# Side-chain replacements in a minibinder against an Ilumatobacter polyketide cyclase

## The starting design

The starting design is a 70-residue minibinder with three helices, modelled against a polyketide cyclase/dehydrase/lipid transport protein from Ilumatobacter.

Target sequence: MKPWWVEREIAAPAGEAWALLVDVERWPAWGPSVSDAGLDGDAFGLGATGWVRTAVGVRVPFEITSFEDGEEWGWKVAGIPATDHRVRPVTDDRCVVGFGVPPLVAPYALVCRRALATIDGLLTG

Starting design: MTKVERAAQEYFTLILIAALKKRAGQKLTPKEKRALKKAMKIIRDYLRENDPELLEHFEEFADYIFDLIN

Backbone model:
């Protein structure tokens, strides 16, 4: 089954949105489910591993399972396929940011819409 | 966050916990199962009124959820 996609057009360059999405230290600022996060190594990319701490304090491991620099990445969290993330330019100063929610956790799309609104605020405020 | 947004977040968190526990040969506690069922009810009630298409999509995976927690 295909992921459930939610998107938001944002008045910010695609590169700025991308930088926000791949900086794990910034995830708690826009991810309401993430209170803390860290990489195990130095670089965010295909095969990178790390951990997230959920809003309730549960620490879970992650692995980046797809990665197209500047365009899209996806991951497994606790061994479960989790959200996909994408950015595409509209103009030099505008982009679309999207989250693809896997079917098992499709209602999480509601949280992803909130996250997109927060990302908009961070990039445009 | 709204009530349904918190429920959707709780739902995803409990699915992750269930997955970790299952690999360790463990099951969700009765408290965790009650929390999951409560979150699912809040989600279903909201989607019935506000997004029936997403509700239909969600209901197709009820069996996977049942198997995961049992």
């Amino acid at each position: 089954m295909k992921p459930w996609w939610v998107e938001r057009e944002i008045a910010a360059p695609a590169g700025e949105a991308w930088a926000l999405l791949v900086d794990v230290e910034r995830w708690p600022a826009w991810g309401p489910s993430v209170s803390d996060a860290g990489l195990d190594g130095d670089a965010f990319g295909l095969g990178a591993t790390g951990w997230v701490r959920t809003a309730v304090g549960v620490r879970v491991p992650f692995e980046i399972t797809s990665f197209e620099d500047g365009e899209e990445w996806g991951w497994k969290v606790a061994g479960i396929p989790a959200t996909d993330h994408r950015v595409r330019p509209v103009t030099d100063d505008r982009c679309v940011v999207g989250f693809g929610v896997p079917p098992l956790v499709a209602p999480y799309a509601l949280v992803c819409r909130r996250a997109l609104a927060t990302i908009d605020g961070l990039l445009t405020g | 966050m709204t009530k349904v947004e918190r429920a959707a977040q709780e739902y995803f968190t409990l699915i992750l916990i269930a997955a970790l526990k299952k690999r360790a040969g463990q099951k969700l506690t009765p408290k965790e199962k009650r929390a999951l069922k409560k979150a699912m009810k809040i989600i279903r009630d909201y989607l019935r009124e506000n997004d029936p298409e997403l509700l239909e999509h969600f209901e197709e995976f009820a069996d996977y959820i049942f198997d995961l927690i049992n």

The binder's first helix runs along the target helix bearing P107, Y108, L110, V111 and R114, and continues to the target loop at A78–I80. Its second helix meets target P107 and L110, while its third covers target M1, W4 and P103–P107. All structures here are computed, and every statement about binding comes from a prediction for the interface, not from measurement.

Each variant is compared with the reference, the best design up to that point. Replacements always refer to binder residues.

## The first helix against the target helix

E5→K gives a much poorer predicted binder. The glutamate forms a salt bridge with target R114, whereas lysine keeps only the contact with target L110, and binder M1 also loses target V111 and R114. Placing a positive charge beside the arginine is the likely cost.

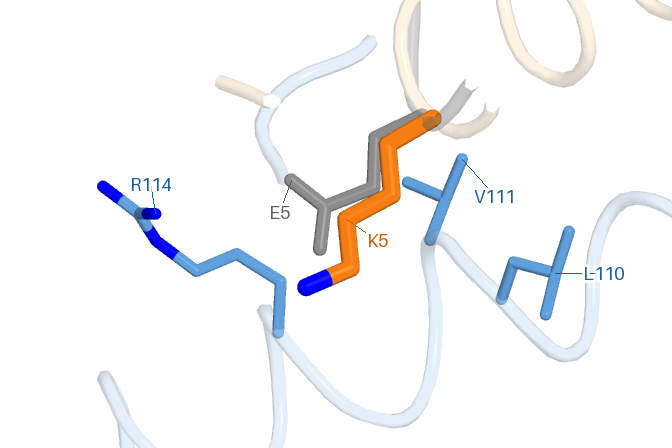
E5→K beside target L110, V111 and R114, with the old side chain gray, the new one orange and target residues blue. In every panel, a dashed line is a polar contact in that particular model; a bond that most other predictions lack is treated as absent in the text.

With A8→I, the design is far less likely to bind, by the model. Alanine rests on target P107, and isoleucine additionally reaches Y108, L110 and V111. However, binder V4 and E5 both lose target L110, suggesting that the larger side chain wedges the helices apart.

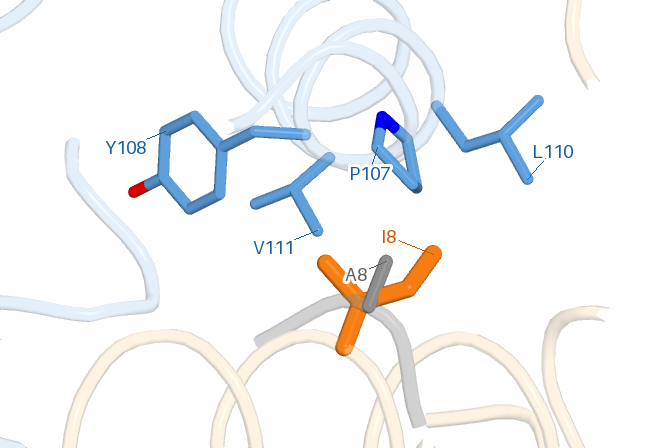
A8→I with target P107, Y108, L110 and V111.

A8→V + L54→N + I65→V is also a much poorer predicted binder. V8 spreads onto target Y108 and V111, while binder Q9 and Y11 lose hydrogen bonds to target S33 and the L104 backbone. N54 gives up target W4, and V65 loses a marginal contact with L104. Crowding at position 8 is plausible, though the three effects cannot be separated.

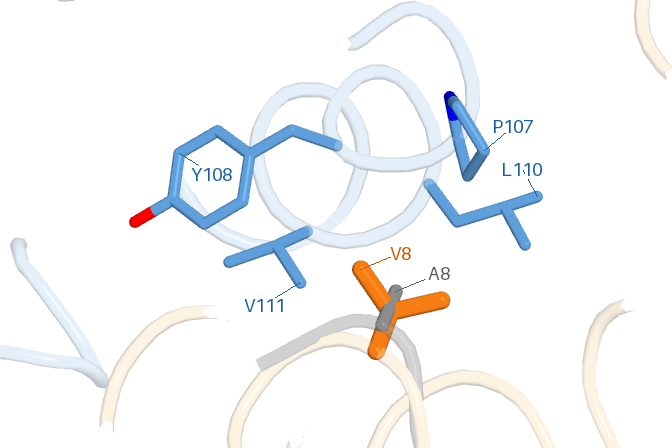
A8→V among target P107, Y108, L110 and V111.

The model makes A8→V + D51→L + I65→K far less likely to bind. Valine again extends to target Y108 and V111, and binder M1 again loses V111. L51, like the aspartate, only grazes the target, and K65 has no stable contact. The recurring pattern points to limited room at position 8.

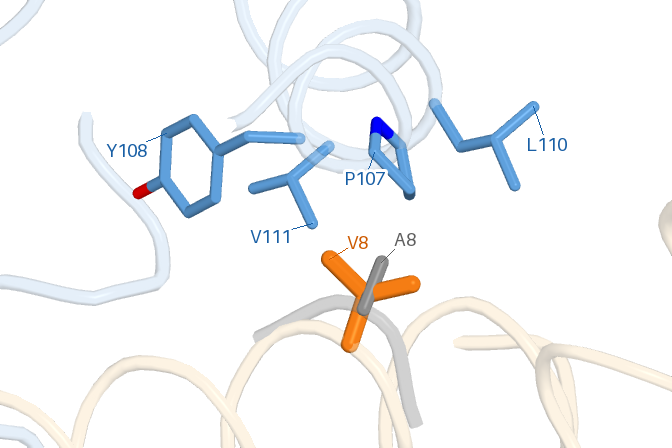
A8→V in this variant, with target P107, Y108, L110 and V111.

## The flanks of the interface

E60→D leaves predicted binding essentially unchanged, and the starting design remains the reference. Both acids merely brush target M1, so side-chain length probably matters little here.

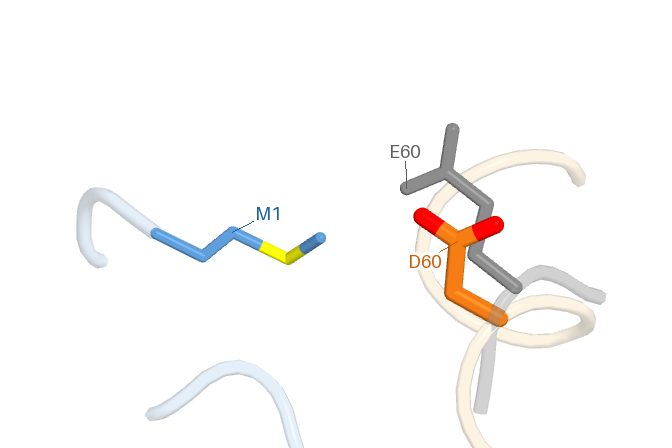
E60→D near target M1.

I43→Y produces a poorer predicted binder. Tyrosine extends the contact with target P107 to A106 and L110, but binder I15 loses target L104 and binder E53 loses target W4. The ring may gain local contact by disturbing the fit elsewhere.

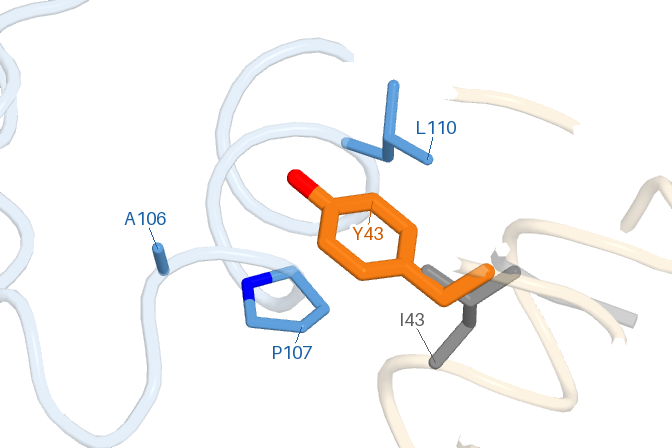
I43→Y with target A106, P107 and L110.

For E5→D + A19→S + R23→K, binding is less likely by the model. D5 retains the salt bridge to target R114 but no longer lies against it or L110. K23 loses the hydrogen bond to the target A78 backbone, and S19 forms one instead. Charge alone may be insufficient at position 5, although this variant does not isolate it.

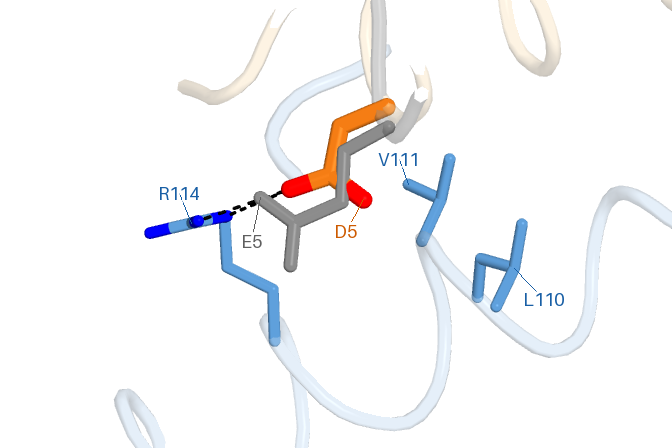
E5→D with target L110, V111 and R114.

## Around target W4, L110 and the arginines

M1→L yields a better predicted binder and becomes the reference. Leucine keeps target R114 and exchanges V111 for P32. Binder Q9 now meets target V111, L47 meets L110, and D51 forms a salt bridge with R113, while E5, A8 and Q9 each give up a contact. The branched side chain appears to reseat the binder favorably.

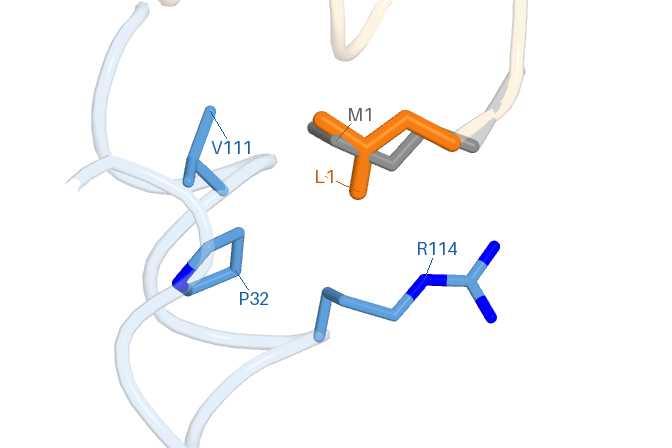
M1→L with target P32, V111 and R114.

Y11→L + E53→I + L54→I is far less likely to bind, by the model. L11 loses tyrosine's hydrogen bond to the target L104 backbone and its contact with V105, scarcely reaching P107. Both isoleucines touch target W4, but position 54 loses A106. The missing tyrosine is a reasonable suspect, since leucine has neither its reach nor its hydroxyl.

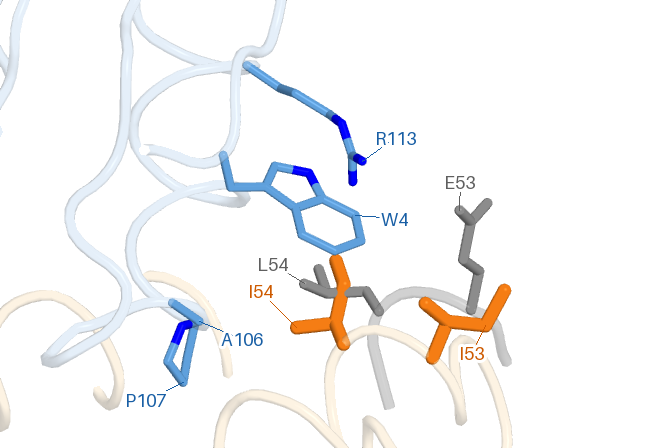
L54→I and E53→I with target W4, A106, P107 and R113.

Y46→R makes a poorer predicted binder. The tyrosine ring lies against target L110, whereas arginine finds no lasting contact, and binder L47 loses L110 too. This exposed leucine seems to prefer a hydrophobic cover.

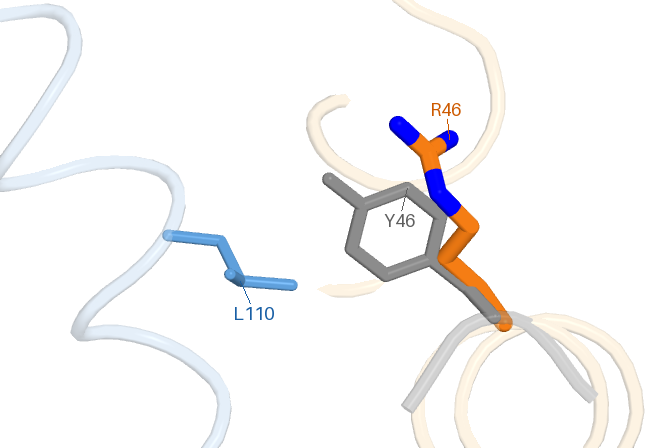
Y46→R beside target L110.

A8→V + I15→N + L16→M is a much poorer predicted binder, to the point that the model cannot place it reliably. In the reference, I15 covers target L104 and V105, and L16 touches I80. A polar residue on that hydrophobic patch could compound crowding at position 8, but the new contacts cannot be assessed.

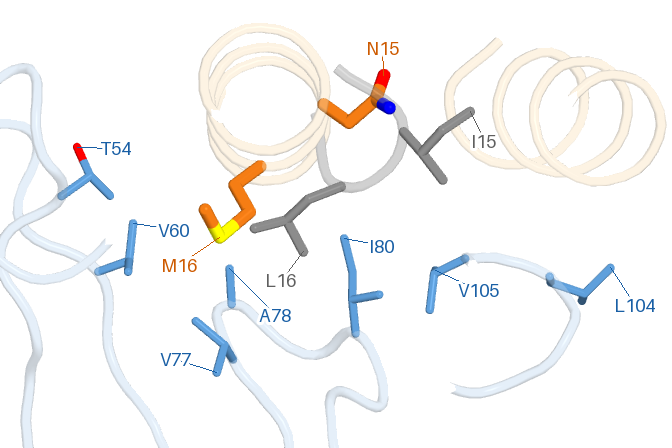
L16→M and I15→N with target T54, V60, V77, A78, I80, L104 and V105.

With L1→I + L47→V + D51→E, the modelled likelihood of binding falls sharply. I1 only skims target P32 and R114, and V47 scarcely reaches L110. E51 preserves the salt bridge to target R113 and adds L110. The looser fit of the two β-branched residues may outweigh this.

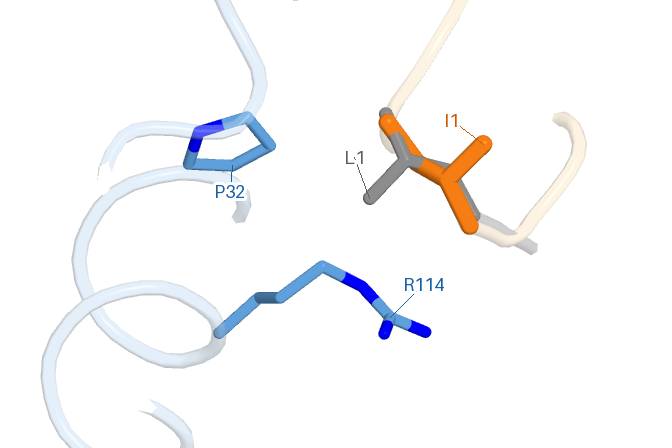
L1→I with target P32 and R114.

F12→K + I15→V + H57→F is about as likely to bind as the reference, by the model, and is not carried forward. K12 still meets target V105 and Y108, presumably through its aliphatic stem, and V15 retains L104 and V105. F57 keeps target W4, P103 and A106 but cannot donate histidine's hydrogen bond to the P103 backbone. These positions appear tolerant, unless their effects cancel.

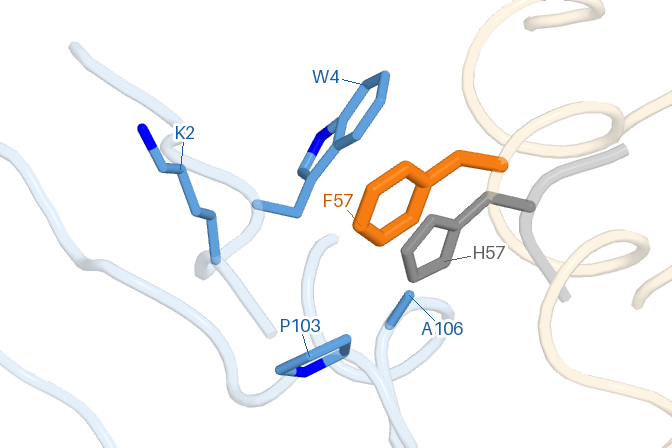
H57→F with target K2, W4, P103 and A106.

L47→M, though chemically conservative, gives a much poorer predicted binder. The side chain moves from target L110 to P107, while binder I15 loses target V105 and H57 loses its hydrogen bond to P103. Leucine's shape seems to help hold the reference pose.

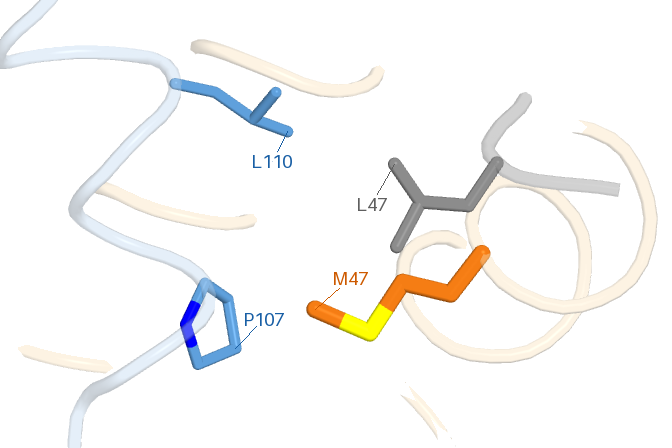
L47→M with target P107 and L110.

D51→Y leaves the design far less likely to bind, by the model. The salt bridge to target R113 disappears, tyrosine finds no stable partner, and binder L47 loses target L110. The bridge is probably only part of the explanation, since the E51 variant keeps it and also fares badly.

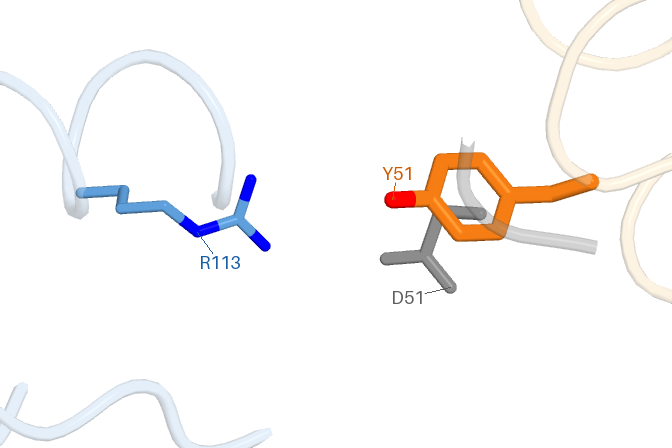
D51→Y near target R113.

## The third helix and the target loops

L1→M + R23→G + F58→Y is a poorer predicted binder. Methionine returns from target P32 to V111, undoing an earlier gain. Glycine removes arginine's hydrogen bond to the target G79 backbone, and Y58 touches P107 just as phenylalanine does. The first two changes could account for the decline without any contribution from tyrosine.

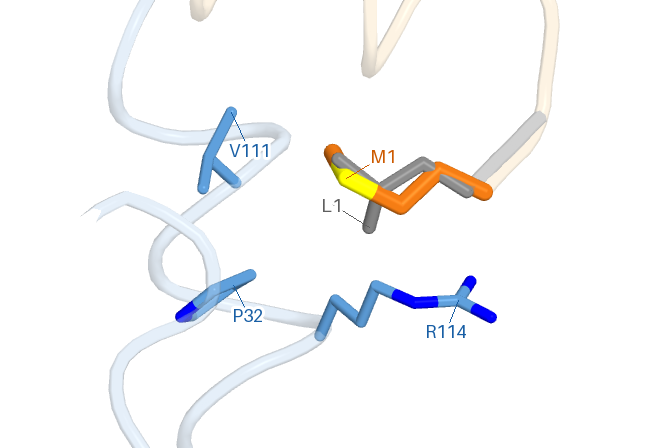
L1→M with target P32, V111 and R114.

T13→F + F58→W + I65→L is more likely to bind, by the model, and becomes the reference. W58 covers target A106 as well as P107, and binder A8 regains P107, although H57 loses target P103 and A106. L65 keeps target L104, and F13, like threonine, has no stable contact. The broader indole ring is a plausible source of the gain, but is not tested alone.

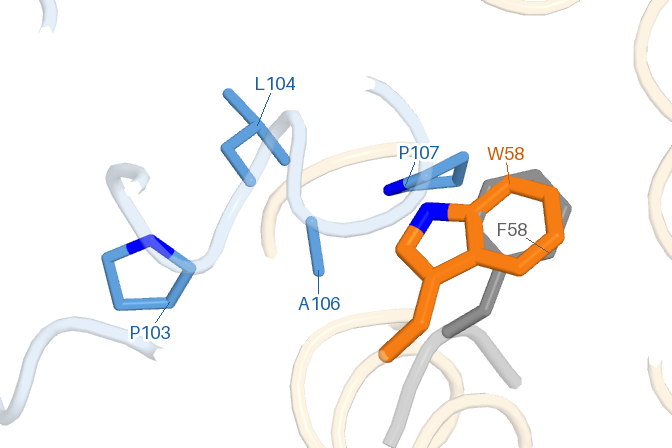
F58→W with target P103, L104, A106 and P107.

F12→N + L20→T + F61→Y gives a better predicted binder, and all three replacements are kept. Y61 retains target M1 and P103 and adds a hydrogen bond to the K2 backbone, which its hydroxyl makes possible. N12 still meets target V105 and Y108. T20 largely withdraws from target A78 and I80, while binder F13, L16 and R23 gain target V58, V77 and I80, respectively. Either the hydrogen bond or this repacking could explain the improvement.

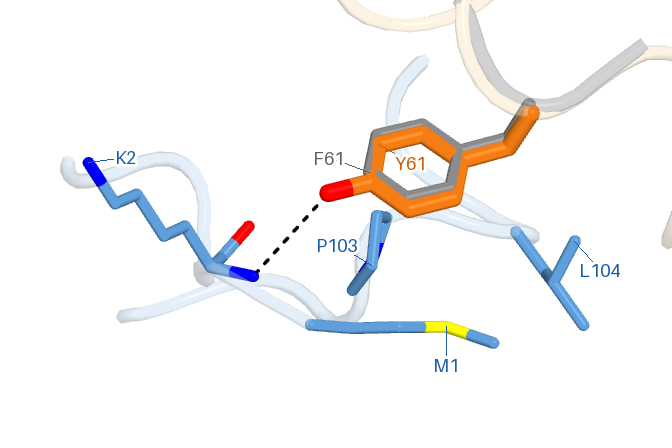
F61→Y with target M1, K2, P103 and L104.

## What the target favors

This last variant is the best overall. It carries M1→L + F12→N + T13→F + L20→T + F58→W + I65→L + F61→Y and is a far better predicted binder than the starting design, with a confidently modelled interface.

Final design: LTKVERAAQEYNFLILIAATKKRAGQKLTPKEKRALKKAMKIIRDYLRENDPELLEHWEEYADYLFDLIN

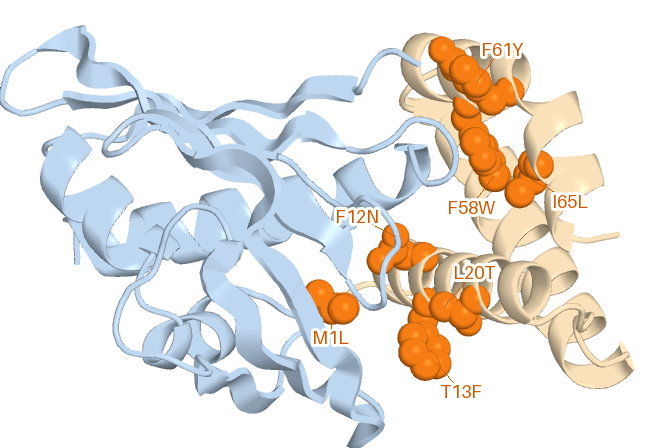
The final complex, with the target pale blue, the binder pale orange and side chains that differ from the start shown as orange spheres.

The predictions favor a close hydrophobic fit around target A106, P107 and L110. On the binder, this means a small alanine at position 8, isoleucine at 43, tyrosine at 46 and leucine at 47, with leucine at 1 against target P32 and R114. Acidic E5 and D51 pair with target R114 and R113.

Support from combined replacements is less direct. It favors binder W58 over the target helix, Y11 and Y61 bonding to the target backbone at L104 and K2, and R23 reaching target G79. Hydrophobic residues at binder positions 13, 15, 16 and 54 cover target V58, V105, I80 and W4, respectively, while position 12 accepts polar side chains and position 60 either acid.

The predictions disfavor added bulk at binder positions 8 and 43, a positive charge at 5 or 46, and loss of the aspartate at 51. Even similar side chains are not safely interchangeable at positions 1 and 47, where shape appears to matter as much as hydrophobicity.